# Side-chain swaps in a nanobody against a Streptococcus suis regulatory protein

Target, a regulatory protein from Streptococcus suis (possibly one domain of it): MNHLIVREHNSLFKIMFQDIFYISTDQENPRILNIITSDHVYRKYGSLKDIEIEAFLTFTRCHRKFLVNLEKVLSIDKQNRKLIFKNKNIRSIECSRRNFKKVEQIWDSI

Starting nanobody (VHH): QVQLVESGGGLVQAGGSLTLSCVASGRTSSITREGWFRQAPGKEREFVAAIIAVIGETNYADSVKGRFTISRDDAKNTVYLQMNSLKPEETAVYYCAARASILVRNPRIAVIYWGQGTQVTVSS

The site on the target centers on a loop carrying F56, L57, T58 and F59, followed by T60 in a strand. Around it lie helical residues, including E52, I53, E54, E71, K102, Q105, I106 and S109, and the terminal I110.

Every structure and outcome here is a computer prediction, with nothing measured. Each trial alters the incumbent, the best design so far. Swapped residues belong to the nanobody, which is numbered sequentially rather than by an antibody scheme.

## Trial 1: R99->H/A110->N

In CDR3, R99 hydrogen-bonds to target T58 and the L57 backbone, while A110 rests against target E71. How do histidine and asparagine compare?

Result: The pair underperforms badly in silico. H99 touches target L57 and E71 without those hydrogen bonds, and N110 still meets E71. The lost bonds may matter, but neither swap is tested alone.

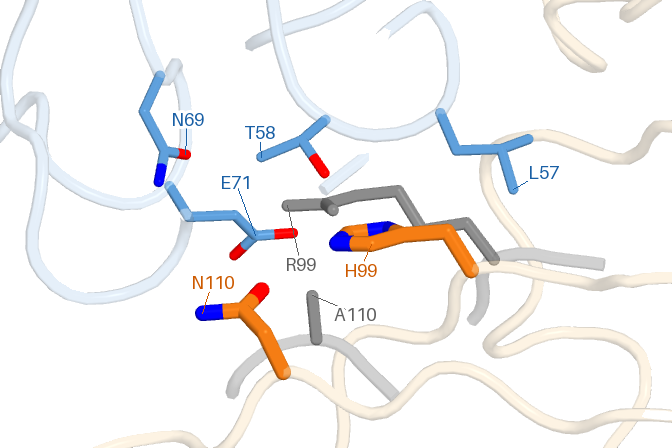
R99->H/A110->N near target L57, T58, N69 and E71, with old side chains gray, new ones orange and target residues blue. Each close-up shows one of several predicted models, with close polar atoms joined by dashes; the text goes by what most predictions agree on, which may be fewer bonds.

## Trial 2: A97->V

A97, at the base of CDR3, grazes target L57. What does a larger hydrophobic group do?

Result: It ranks worse. V97 packs against L57, but framework F47 loses target E54, so the added bulk may shift the fit.

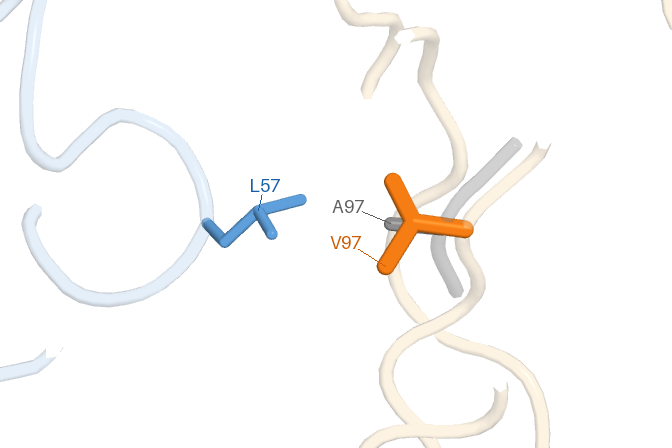
A97->V beside target L57.

## Trial 3: N59->L

N59 in CDR2 lies against target I53 and F56. Does leucine suit these nonpolar neighbors?

Result: The calculation strongly disfavors it. L59 keeps both and adds target E52, but nanobody F47 loses target E54, nanobody E57 loses F56, and nanobody K65 approaches the like-charged target K49. Leucine seems to disturb the surrounding packing.

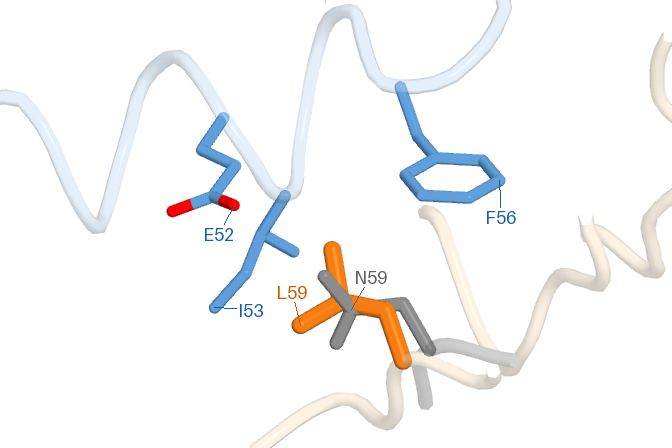
N59->L with target E52, I53 and F56.

## Trial 4: V54->I

V54 in CDR2 sits on target I106 and S109. What comes of an extra carbon?

Result: The swap is expected to reduce affinity. Isoleucine meets the same partners, so the contacts offer no explanation; space may be tight.

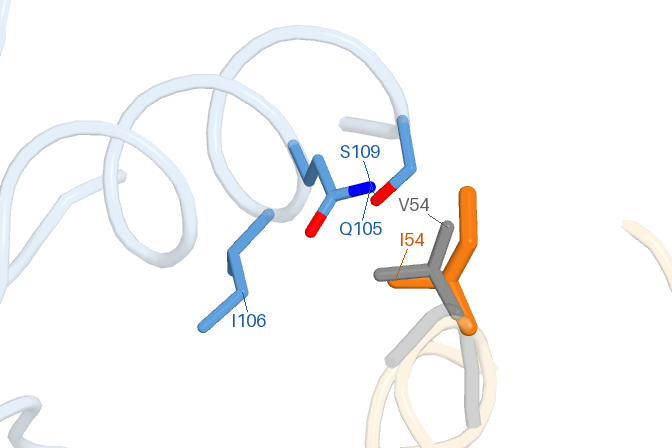
V54->I against target Q105, I106 and S109.

## Trial 5: R33->Y

R33 in CDR1 hydrogen-bonds to target T60 and the backbone of F56 and F59, and leans on L57. Can tyrosine stand in?

Result: It is predicted to be severely damaging, and no reliable binding pose emerges. A lone hydroxyl probably cannot replace arginine's spread of hydrogen-bond donors.

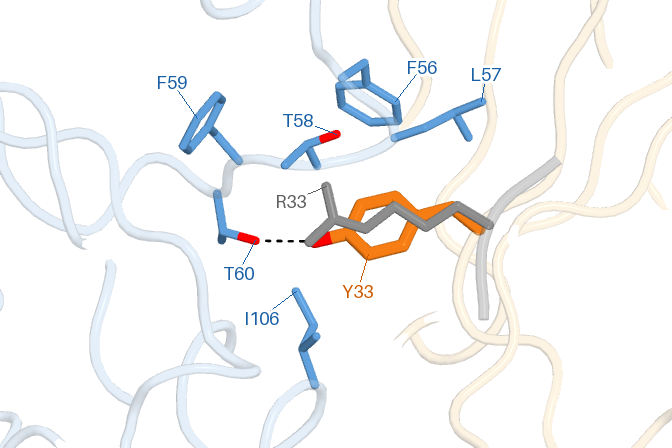
R33->Y by target F56, L57, T58, F59 and T60.

## Trial 6: S101->Q

S101 in CDR3 hydrogen-bonds to target E71. How does a longer polar side chain fare?

Result: It is predicted to be tolerated, ranking about level, and the incumbent stays. Q101 trades E71 for target I110, whose backbone gains a hydrogen bond from nanobody R108, while nanobody A110 leaves E71. Gains and losses may cancel.

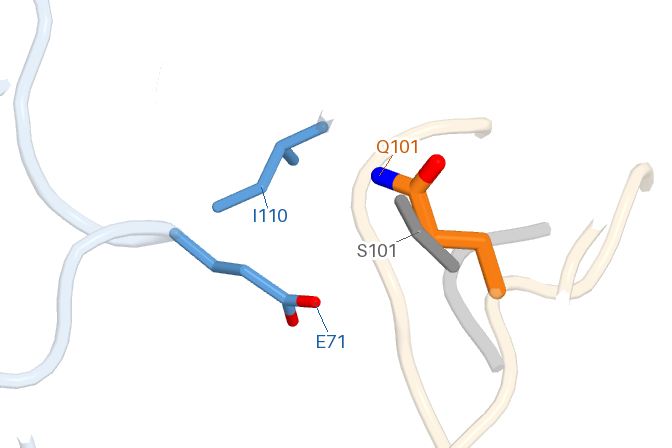
S101->Q with target E71 and I110.

## Trial 7: I55->Q

I55 in CDR2 nestles against target K102, Q105 and I106. Does an amide fit this partly polar patch?

Result: The design ranks far worse. Q55 loses Q105, and nanobody F47 and A110 lose target E54 and E71, respectively. A compact hydrophobe probably covers this helix face better.

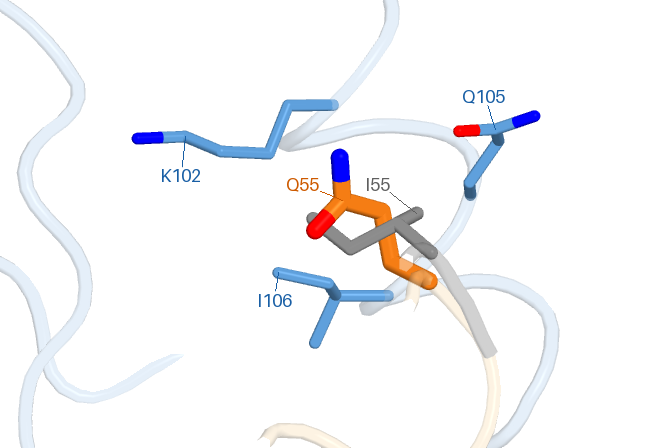
I55->Q against target K102, Q105 and I106.

## Trial 8: E34->R

E34 in CDR1 only brushes target L57. What follows from reversing its charge?

Result: The variant underperforms in silico. R34 is just as marginal to the interface, leaving the drop unexplained.

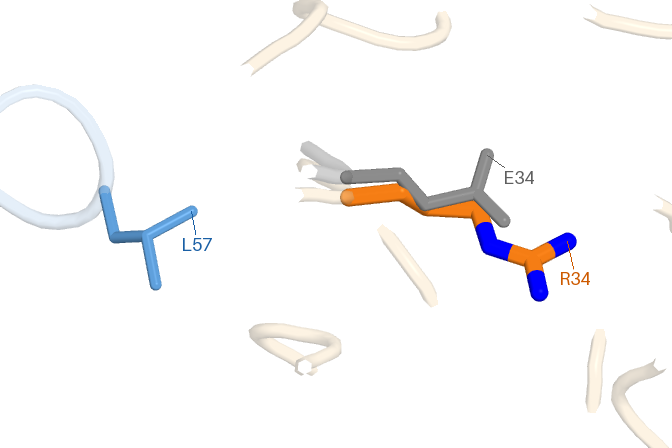
E34->R near target L57.

## Trial 9: G35->Y/T58->A

G35 in CDR1 skims target L57, and T58 in CDR2 skims target F56. What if one grows and the other shrinks?

Result: The pair is heavily disfavored by the calculation, which cannot place the nanobody with confidence. Tyrosine might crowd L57, though either swap could be responsible.

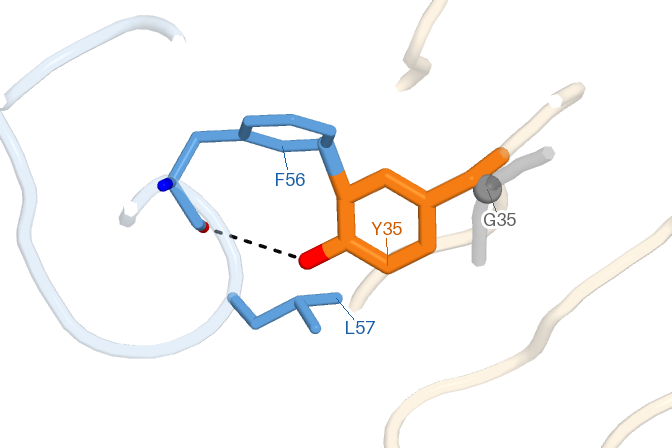
G35->Y near target F56 and L57.

## Trial 10: E34->D

E34 has only a faint contact with target L57. What about keeping the charge on a shorter side chain?

Result: Aspartate ranks worse. It remains peripheral, and nanobody F47 loses target E54. Since arginine also ranks worse, glutamate may help shape the nanobody itself.

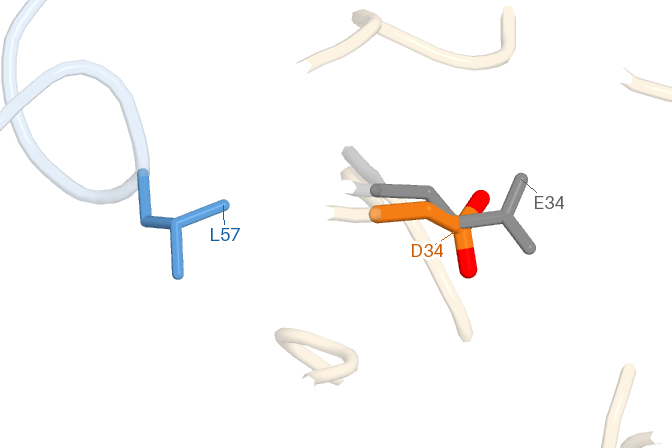
E34->D near target L57.

## Trial 11: S101->R

S101 still hydrogen-bonds to target E71. How does a long, positively charged replacement do?

Result: It outperforms the incumbent in silico and takes its place. R101 packs on target I110, while nanobody R99 loses its bond to the target L57 backbone and nanobody A110 leaves E71. Glutamine reaches I110 without a net gain, so arginine's charge may contribute, although it shows no salt bridge.

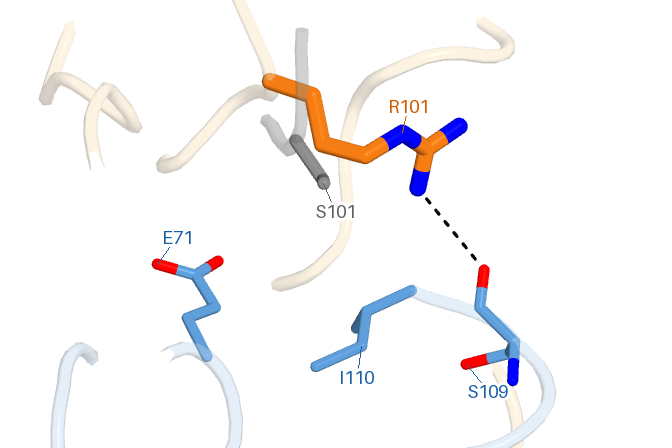
S101->R with target E71, S109 and I110.

## Trial 12: N59->Y

N59 contacts target I53 and F56. Would an aromatic ring pair with that phenylalanine?

Result: The calculation ranks it far worse and finds no dependable pose. The ring may be too large for this spot.

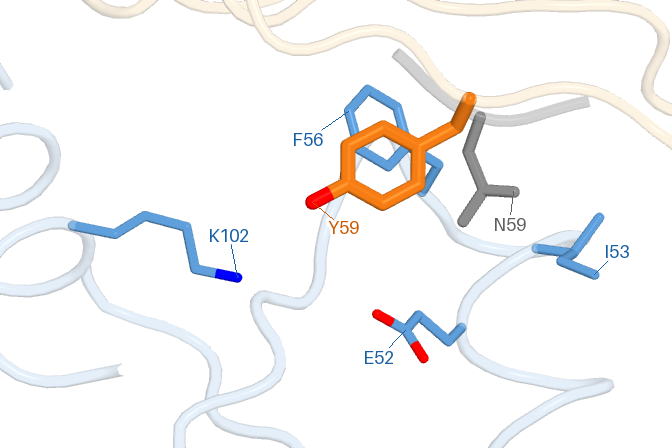
N59->Y among target E52, I53, F56 and K102.

## Trial 13: T32->S/N59->H

T32 in CDR1 rests on target I110, and N59 on target I53 and F56. How do serine and histidine fare together?

Result: The combination is predicted to be very damaging. S32 hardly reaches I110 and H59 keeps only F56. Nanobody F47 and E57 lose target E54 and F56, as with leucine at 59, but this trial cannot separate the swaps.

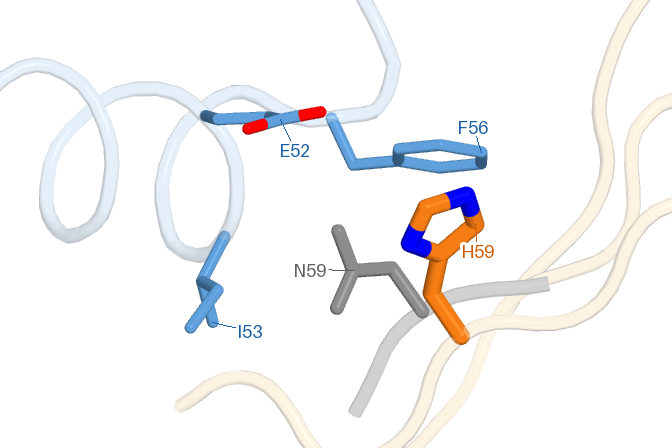
N59->H with target E52, I53 and F56.

## Trial 14: E57->D

E57 in CDR2 packs against target F56 and forms a salt bridge with target K102, near the like-charged target E52. What does shortening it do?

Result: It is expected to reduce affinity sharply. D57 scarcely reaches F56 or K102, though nanobody R99 regains its bond to the target L57 backbone. The charge apparently needs glutamate's length.

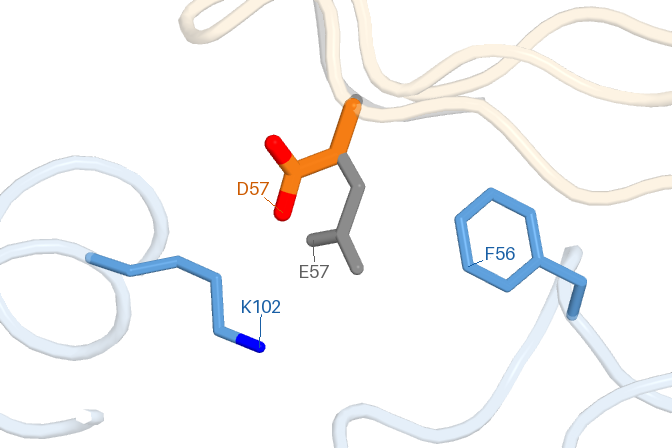
E57->D with target F56 and K102.

## Trial 15: T32->S

T32 leans on target I110. What does removing its methyl group do alone?

Result: The calculation favors the swap, and it joins the incumbent. S32 only grazes I110, and nanobody R99 loses a salt bridge that it had with target E71, so the contacts do not explain the gain. The outcome points to N59->H as the liability in trial 13.

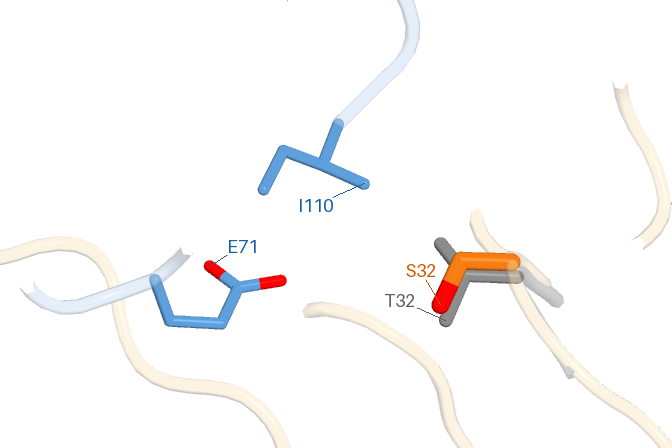
T32->S near target E71 and I110.

## Trial 16: I55->V/I102->V

I55 covers target K102, Q105 and I106, while I102 in CDR3 has no persistent target contact. What happens when both are trimmed?

Result: The pair is predicted to be advantageous, and both swaps carry forward. V55 keeps the same partners and V102 remains off the interface. Valine may sit more comfortably on the helix, but neither swap can be credited individually.

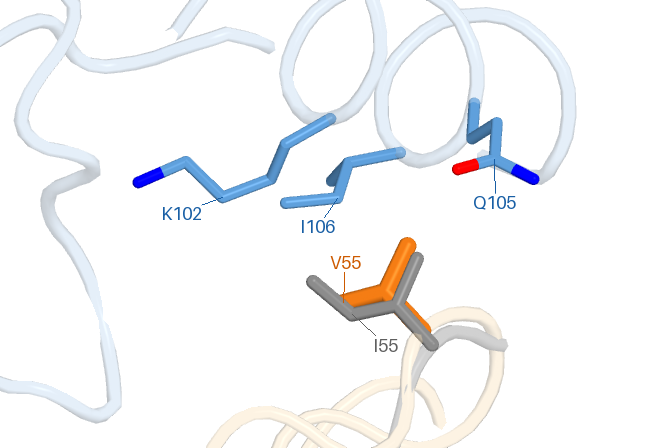
I55->V against target K102, Q105 and I106.

## Trial 17: V55->L

V55 now lies on target K102, Q105 and I106. Is leucine interchangeable with it?

Result: Leucine ranks far worse. It retains those partners, but nanobody E57 loses its salt bridge to K102 and moves away from target E52, and nanobody N59 loses target I53. Branching next to the backbone, shared by valine and isoleucine but absent from leucine and glutamine, may keep CDR2 seated.

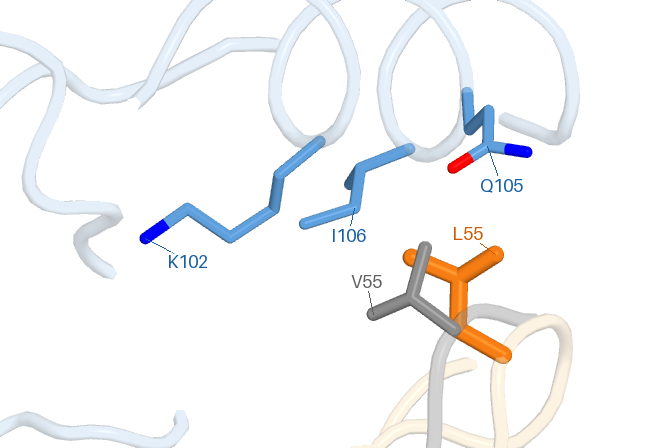
V55->L against target K102, Q105 and I106.

## Trial 18: R33->V

R33 hydrogen-bonds to target T60 and the F56 and F59 backbone, and packs against L57. Can a small hydrophobe serve here?

Result: Valine underperforms drastically in silico, leaving no trustworthy pose. As with tyrosine, losing arginine's hydrogen bonds is the likely cause.

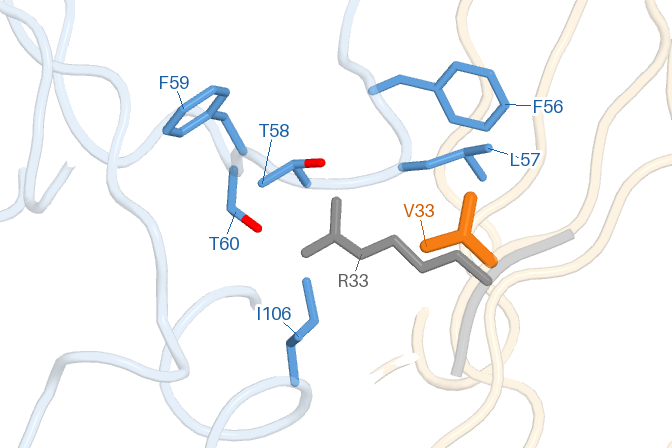
R33->V by target F56, L57, T58, F59 and T60.

## The overall best design

The incumbent from trial 16, carrying T32->S/I55->V/S101->R/I102->V, ranks far better than the start and has a confidently predicted interface.

Its sequence: QVQLVESGGGLVQAGGSLTLSCVASGRTSSISREGWFRQAPGKEREFVAAIIAVVGETNYADSVKGRFTISRDDAKNTVYLQMNSLKPEETAVYYCAARARVLVRNPRIAVIYWGQGTQVTVSS

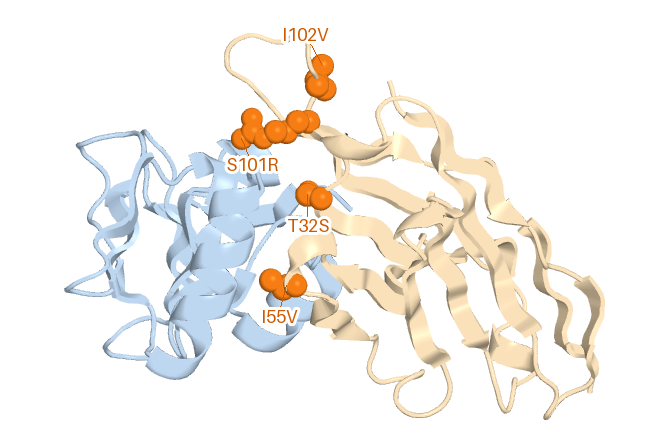
The whole final complex, with the target pale blue, the nanobody pale orange and side chains that differ from the start as orange spheres.

## What this target wants from a binder

The predictions favor arginine at nanobody position 33, hydrogen-bonding to target T60 and the adjacent loop backbone. Hydrophobic cover surrounds it: nanobody F47, A50 and I52 meet target F56, while F37 and I112 meet target L57, though none of these is varied here.

In CDR2, the calculation prefers valine at 54, valine or isoleucine at 55, a glutamate at 57 long enough to reach target K102, and asparagine at 59 against target I53 and F56. Near target I110 it favors arginine at 101 and serine at 32. Nanobody R99, resting on target T58, seems worth keeping, although it is changed only as part of a pair.

The predictions argue against replacing nanobody R33 or E34, shortening E57, enlarging positions 54, 59 or 97, and placing leucine or glutamine at 55. On this surface, extra bulk and extra contacts do not reliably improve predicted binding.